Scientist: The target is a nucleotidase, or possibly one domain of it: MKIGIDLDDVLADSLPHFTQAFNRHFDLDIELPDAAWRIADRFPQISRREADDFFTELIESGFFSSRSLIPHAKEAVETLVDGGHDLYIITGRTPRDERITMDWLARVGVRSYFEAVVHRTCDPVERHKADVASGLALSLFIEDELTVALTVAETAIPVLLFDRPWNQSPLPGNVRRVESWHEALTQIAELNGGNGHQ

The starting minibinder has 86 residues: MTAKEIAEKILAIDDKYEASKLLKELRDELVKEGKVNPEPYDELMKNVFNGYPIDYDEEYKKAGFTEEEAEVMEKILDKHGFGVYP

Structure prediction before any mutation:
Amino acid sequence: MKIGIDLDDVLADSLPHFTQAFNRHFDLDIELPDAAWRIADRFPQISRREADDFFTELIESGFFSSRSLIPHAKEAVETLVDGGHDLYIITGRTPRDERITMDWLARVGVRSYFEAVVHRTCDPVERHKADVASGLALSLFIEDELTVALTVAETAIPVLLFDRPWNQSPLPGNVRRVESWHEALTQIAELNGGNGHQ
Amino acid sequence: MTAKEIAEKILAIDDKYEASKLLKELRDELVKEGKVNPEPYDELMKNVFNGYPIDYDEEYKKAGFTEEEAEVMEKILDKHGFGVYP
Repeated sequence: MKIGIDLDDVLADSLPHFTQAFNRHFDLDIELPDAAWRIADRFPQISRREADDFFTELIESGFFSSRSLIPHAKEAVETLVDGGHDLYIITGRTPRDERITMDWLARVGVRSYFEAVVHRTCDPVERHKADVASGLALSLFIEDELTVALTVAETAIPVLLFDRPWNQSPLPGNVRRVESWHEALTQIAELNGGNGHQ
Repeated sequence: MTAKEIAEKILAIDDKYEASKLLKELRDELVKEGKVNPEPYDELMKNVFNGYPIDYDEEYKKAGFTEEEAEVMEKILDKHGFGVYP
């Protein structure tokens, strides 16, 4: 199968560390379940310029370079490639962060498993990911953000959604929640049925 | 539609995809009305979508915005969350 895989919070352990840095910078105590990336939108006292400056400084300090792999992500990616799947990273990160992303993938030892790493080409991010997924004719997409998962699913591409505090809503029939990479591999094998090993 | 009417429509809607399409129409109408310098405007918007650092006061001035027009554009960019986050 051709499988699209999100980067942040599917391969890289990003949002818990972003939330901690955000809390430290703005003197807040937001718990992880309260937010994805757009935490500042909940605080009228934080301007867009202040939030953008914080994020830019955080990235320049090595934030993306310092992330760890999500548990079992490397083994899962290796298993999928060994199973004959073609893998694509589709990220909402912008071209500004392309060098950082590619260096991180090489450092954690997974770069070679991906046919391509696609950075954001348009806004909003859910449209970018849906358009890339359709253009690549993906058979499956793996994501952590609800709005992206639902937007991709509208194109009839099935989605595996990693269970996260920020994505707790009822799902359409072609979106399935998974709690781990182990469960994701089980679901992928079931989608392939008797066909994926021939 | 005038550029002002397009901007008001963008501010009135919640659908980010529809807003991004109207933003492209807004650009074309602003150029047609002579309200922006096309190349500085297009460079500003490219940097917004790519998440590069922006001196907004300087870049809005280069694009040909009045202070009032720059405030409207800032509200459009803020409402729909165009820019930096993954």

What is the site like?

Colleague: It is rich in positive charge: the target presents Arg38, Arg48, Arg49, Arg96, Arg120 and Arg127. It also offers acidic Asp52 and Asp123, and nonpolar surface at Trp37, Phe55 and Pro124. The binder meets these with several helices, a connecting loop and its C-terminal tail. However plausible, the structures and binding effects are all computed rather than measured.

Scientist: Each variant makes swaps in the incumbent, the best binder so far. What happens with histidine in place of Glu74 and tyrosine in place of Phe82?

Colleague: That ranks worse. Glu74, in helix 5, forms a salt bridge with target Arg49, while Phe82, in the tail, rests against target Asp123. The variant has no reliable pose. Losing the charge pair may hurt, but the swaps cannot be judged separately.

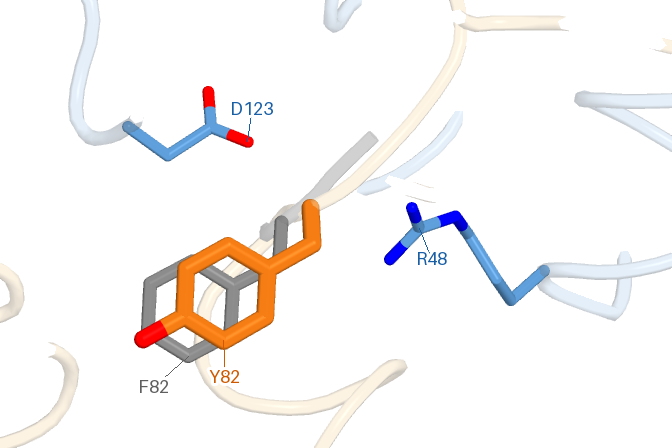
Tyrosine in place of Phe82 near target Arg48 and Asp123, with the old side chain gray, the new one orange and target residues blue. These views use one predicted model apiece and draw its polar contacts as dashes; the text counts only contacts that most of the models share.

Scientist: And alanine in place of Ser20, in helix 2?

Colleague: The ranking is essentially unchanged, so the incumbent stays. Either residue only grazes target Asp123 and Pro124, suggesting the hydroxyl contributes little here.

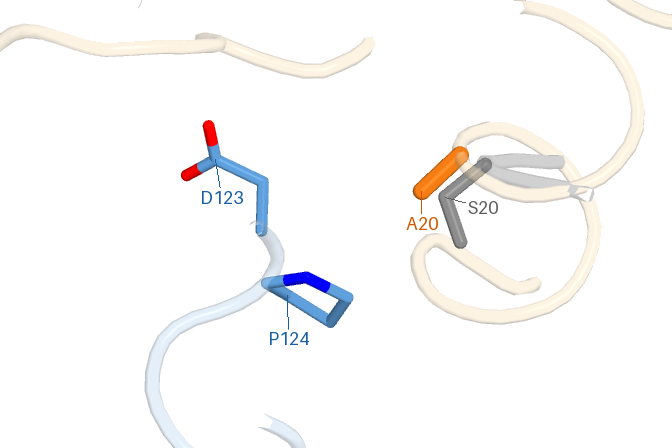
Alanine in place of Ser20, beside target Asp123 and Pro124.

Scientist: What about glutamine in place of Tyr17, with tryptophan in place of Tyr56?

Colleague: The pair comes out behind in the prediction. Tyr17, in helix 2, lies against target Arg127. Tyr56, in helix 4, hydrogen-bonds to target Arg48 and leans on Arg49. Either swap could disturb these contacts, but the new arrangement is uncertain.

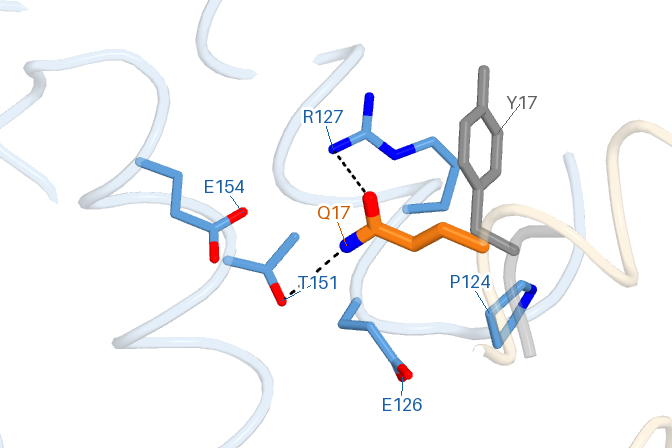
Glutamine in place of Tyr17, with target Pro124, Glu126 and Arg127.

Scientist: Lysine in place of Ser20?

Colleague: It is predicted to bind more weakly, and cannot be placed with confidence. Serine hardly reaches target Asp123. Lysine could in principle pair with that acid, but extra positive charge may suit this arginine-rich site poorly.

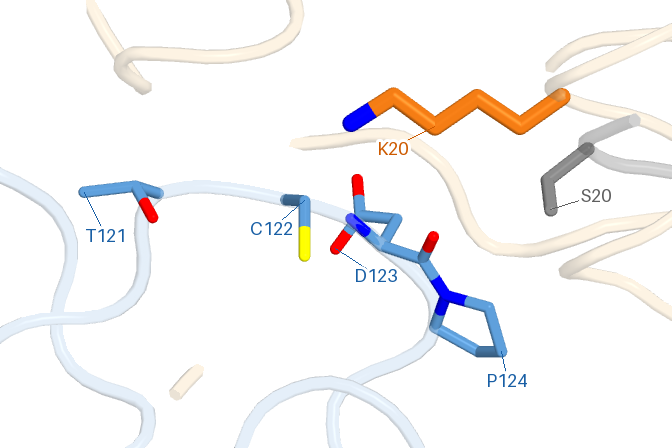
Lysine in place of Ser20, near target Cys122, Asp123 and Pro124.

Scientist: How about glycine in place of Phe49 and glutamine in place of Tyr60?

Colleague: The modelled interface deteriorates, leaving no dependable pose. Phe49, in helix 3, contacts target Asp123, whereas Tyr60, in helix 4, just brushes target Arg49. Glycine removes a ring and may loosen the helix, though its share of the loss is unknown.

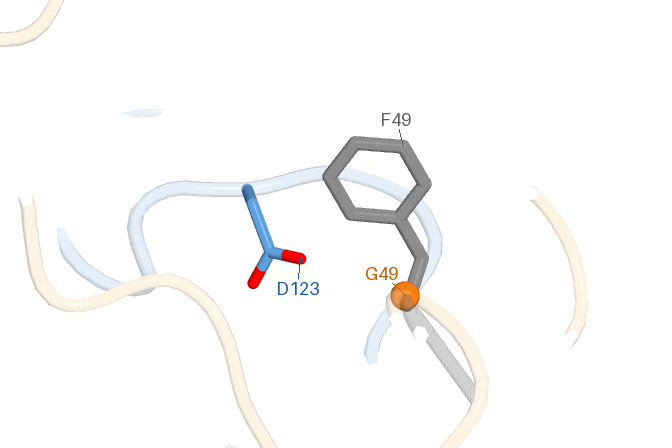
Glycine in place of Phe49, with target Asp123.

Scientist: Serine in place of Asn50, together with glutamine in place of Gly83?

Colleague: This variant ranks worse. Asn50, in helix 3, has a backbone hydrogen bond to target Thr94 and touches Pro95; Gly83, in the tail, has one to target Arg120. Such bonds depend on local shape, which either swap might alter, but the resulting geometry is unclear.

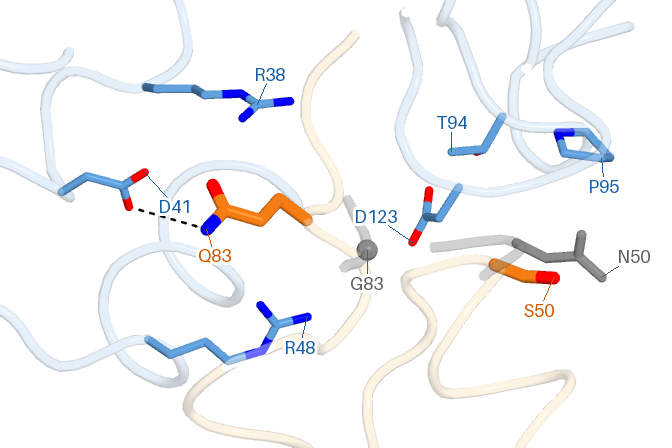
Serine in place of Asn50 and glutamine in place of Gly83, with target Arg38, Thr94, Pro95 and Asp123.

Scientist: What does isoleucine in place of Asp57 do, in helix 4?

Colleague: Predicted binding weakens, and the placement becomes uncertain. Asp57 forms a salt bridge with target Arg49, which a hydrocarbon side chain cannot supply.

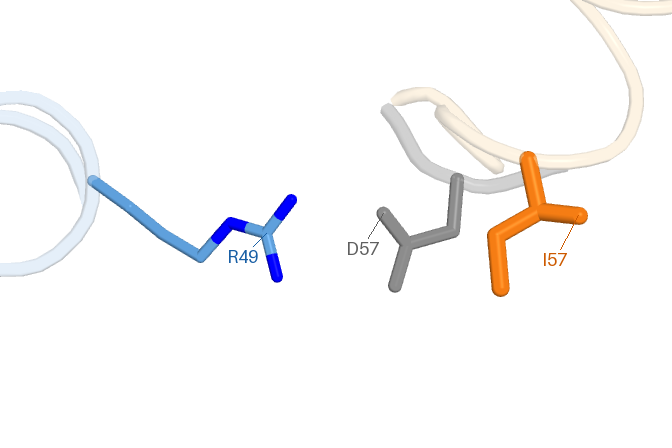
Isoleucine in place of Asp57, beside target Arg49.

Scientist: And glutamate in place of Lys16, in helix 2?

Colleague: It ranks better and becomes the incumbent. Glutamate keeps lysine's contact with target Pro124 and adds a salt bridge to Arg38, so complementary charge is a likely reason. Elsewhere, binder His80 gains a backbone hydrogen bond to that arginine, while binder Val84 leaves target Asp52.

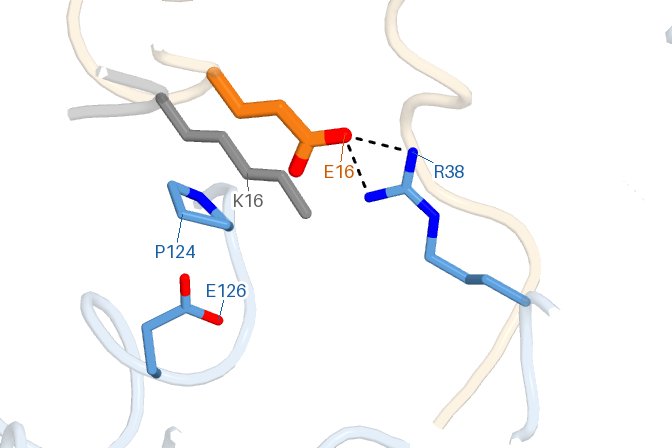
Glutamate in place of Lys16, with target Arg38, Pro124 and Glu126.

Scientist: With Glu16 carried forward, what about lysine in place of Glu74?

Colleague: That comes out far behind in the prediction, without a trustworthy pose. A salt-bridge partner of target Arg49 becomes positive, probably turning attraction into repulsion.

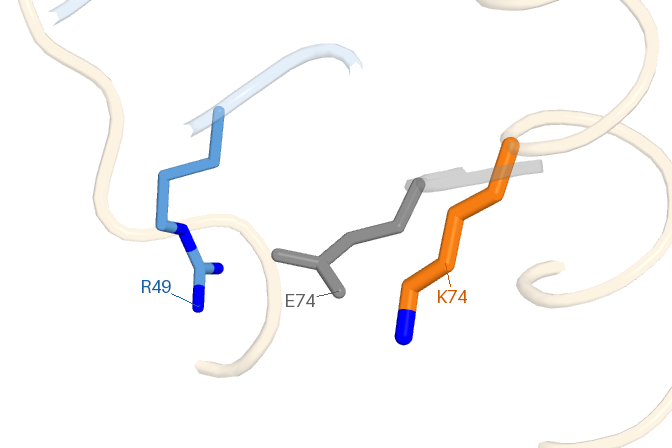
Lysine in place of Glu74, with target Arg49.

Scientist: Glutamine in place of Asp57?

Colleague: It ranks far worse, and its position on the target is unresolved. Neither polar glutamine nor nonpolar isoleucine substitutes for aspartate, which suggests that the charge pairing with target Arg49 is what matters.

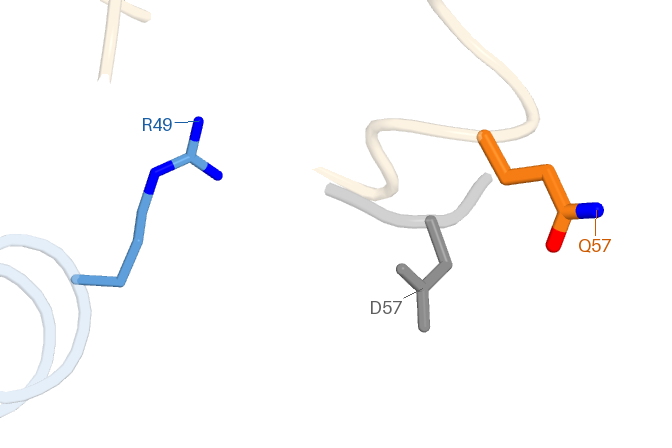
Glutamine in place of Asp57, near target Arg49.

Scientist: How does leucine in place of Tyr56 fare?

Colleague: It is predicted to bind more weakly. In this incumbent, the tyrosine lies along target Arg49 and hydrogen-bonds to Asp52. Leucine lacks both the flat ring and the hydroxyl, though its own contacts cannot be read reliably.

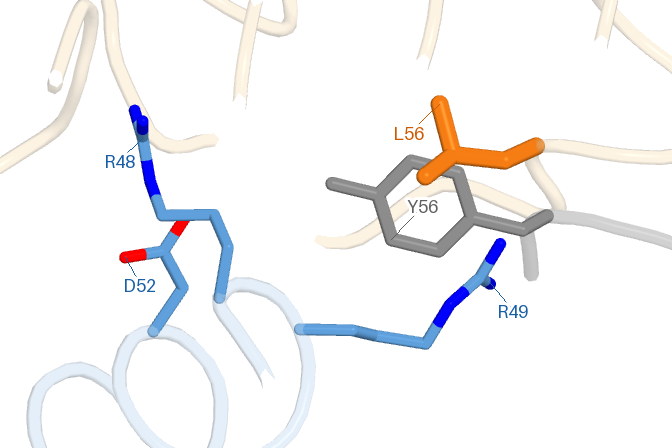
Leucine in place of Tyr56, among target Arg48, Arg49 and Asp52.

Scientist: Proline in place of Phe49?

Colleague: The modelled interface deteriorates sharply, and no convincing pose emerges. The ring that meets target Asp123 is gone, and proline may also distort helix 3.

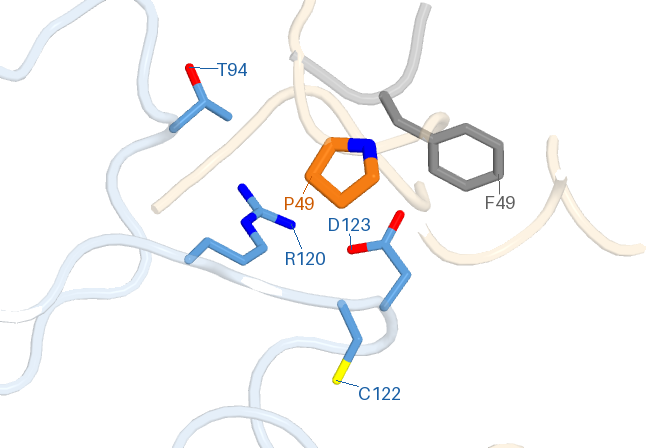
Proline in place of Phe49, with target Thr94, Arg120 and Asp123.

Scientist: What about serine in place of Tyr17?

Colleague: This ranks worse. Tyrosine reaches target Pro124 and Arg127, but serine reaches only the proline. Binder Glu16 also ends up near the like charge of target Glu126. These changes apparently outweigh a new hydrogen bond from binder Ser20 to the backbone of target Asp123.

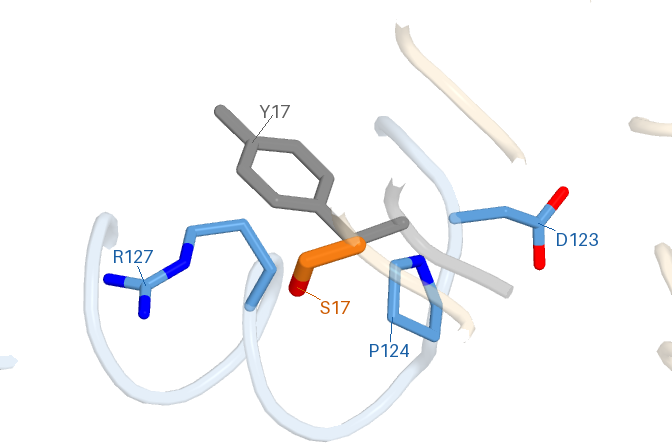
Serine in place of Tyr17, with target Asp123, Pro124 and Arg127.

Scientist: And serine in place of Asp78, in helix 5?

Colleague: The prediction puts it behind. Aspartate hydrogen-bonds to the backbone of target Arg48, whereas serine merely rests against that residue. Binder Glu74 gains packing with target Arg49, but binder Glu16 again approaches target Glu126. The lost bond is a plausible cause.

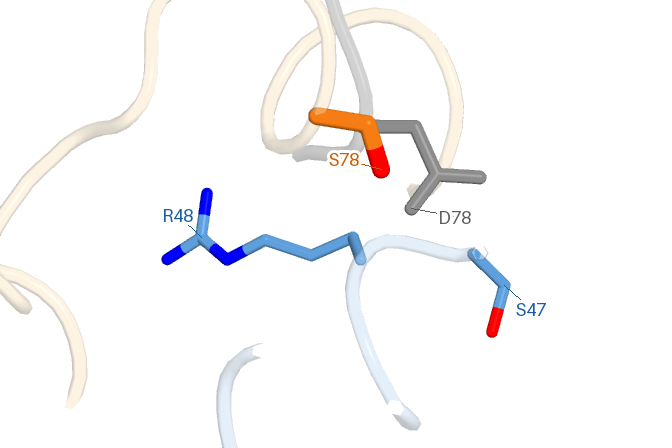
Serine in place of Asp78, beside target Ser47 and Arg48.

Scientist: Valine in place of Tyr52, in the connecting loop?

Colleague: Weaker binding is predicted. Tyrosine lies against target Arg96, which the shorter valine scarcely reaches. Binder Asn50 also loses target Pro95, and binder Gly83 its bond to target Arg120, although Ser20 gains one to the target's Asp123 backbone. The ring may help seat the wider interface.

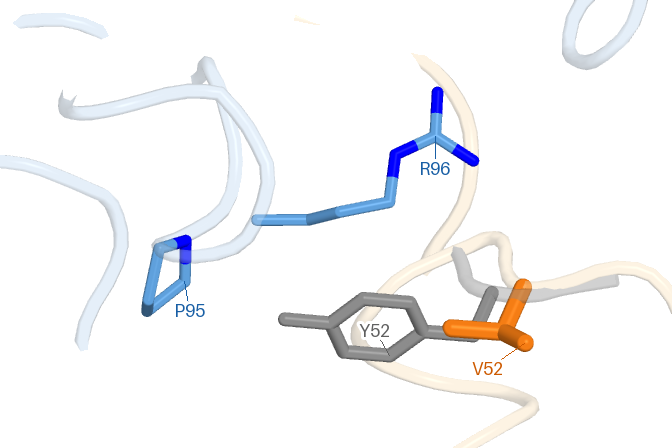
Valine in place of Tyr52, near target Pro95 and Arg96.

Scientist: What of glycine in place of Pro86, at the tail's tip?

Colleague: It ranks far better and is the new incumbent. Proline contacts target Trp37, Phe55, Phe64 and Arg93; glycine only skims Arg38, Arg120 and Val125. Binder Ser20 gains packing and a hydrogen bond with target Asp123, and binder Phe49 reaches target Thr94. Meanwhile, binder Glu16, Asn50 and Tyr85 lose target Pro124, Pro95 and Trp37, respectively. These contacts do not explain so large a gain; perhaps a flexible tip lets the binder settle differently.

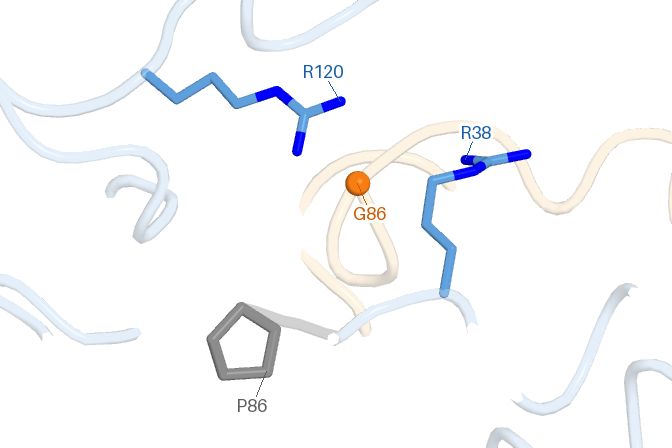
Glycine in place of Pro86 near target Arg38 and Arg120, with the old binder laid onto the new pose.

Scientist: Keeping Glu16 and Gly86, what about phenylalanine in place of Ser20 and proline in place of Gly81?

Colleague: The pair is predicted to bind more tightly, and both swaps are kept. Phe20 trades serine's hydrogen bond for packing across target Cys122 and Asp123. In the tail, Pro81 gives up glycine's backbone bond to target Arg48, only brushing it and Ala40. Binder Glu16 and Asn50 regain their target prolines, and Tyr56 bonds to target Arg48, while Phe49 loses target Thr94, Arg120 and Thr121. Broader packing or a stiffer tail could help, but neither swap is isolated.

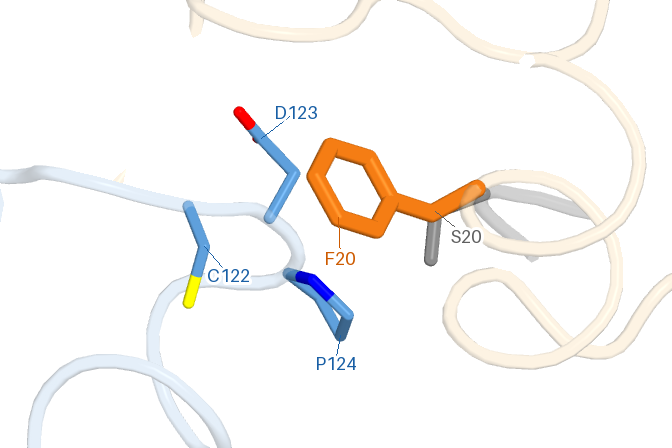
Phenylalanine in place of Ser20, with target Cys122, Asp123 and Pro124.

Scientist: Which design is best overall?

Colleague: The one carrying Glu16, Phe20, Pro81 and Gly86, which ranks far better than the start and has a confidently predicted interface: MTAKEIAEKILAIDDEYEAFKLLKELRDELVKEGKVNPEPYDELMKNVFNGYPIDYDEEYKKAGFTEEEAEVMEKILDKHPFGVYG

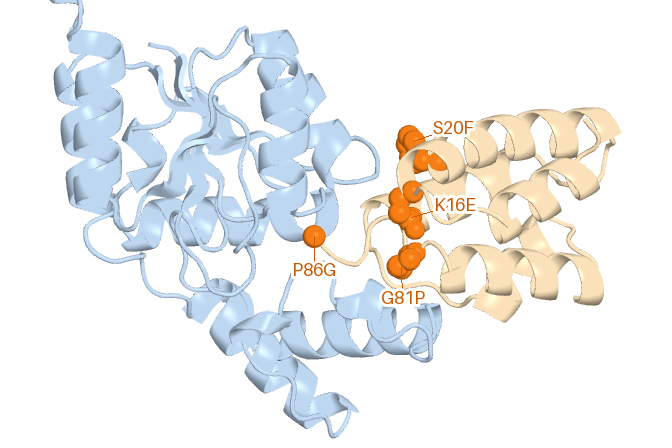
The final complex, with the target pale blue, the binder pale orange and side chains that differ from the start as orange spheres.

Scientist: So what does this target want from a binder?

Colleague: The predictions favor acids at binder positions 57 and 74, facing target Arg49, and aspartate at 78 for the backbone of target Arg48. They prefer glutamate to lysine at 16, although its salt bridge is absent from the final model.

They also favor keeping the binder's aromatic Tyr17, Tyr52 and Tyr56 against target arginines, and probably Phe49, though only helix-disrupting replacements test it. Binder Tyr85, never varied, ends up against target Phe22, Ile39 and Phe55. Glycine is preferred to proline at 86, and Phe20 with Pro81 is favored as a pair.

The swaps to avoid, on these predictions, are lysine at 20 or 74, neutral residues at 57, serine at 78, proline at 49, and smaller side chains in place of the tyrosines that meet the arginines.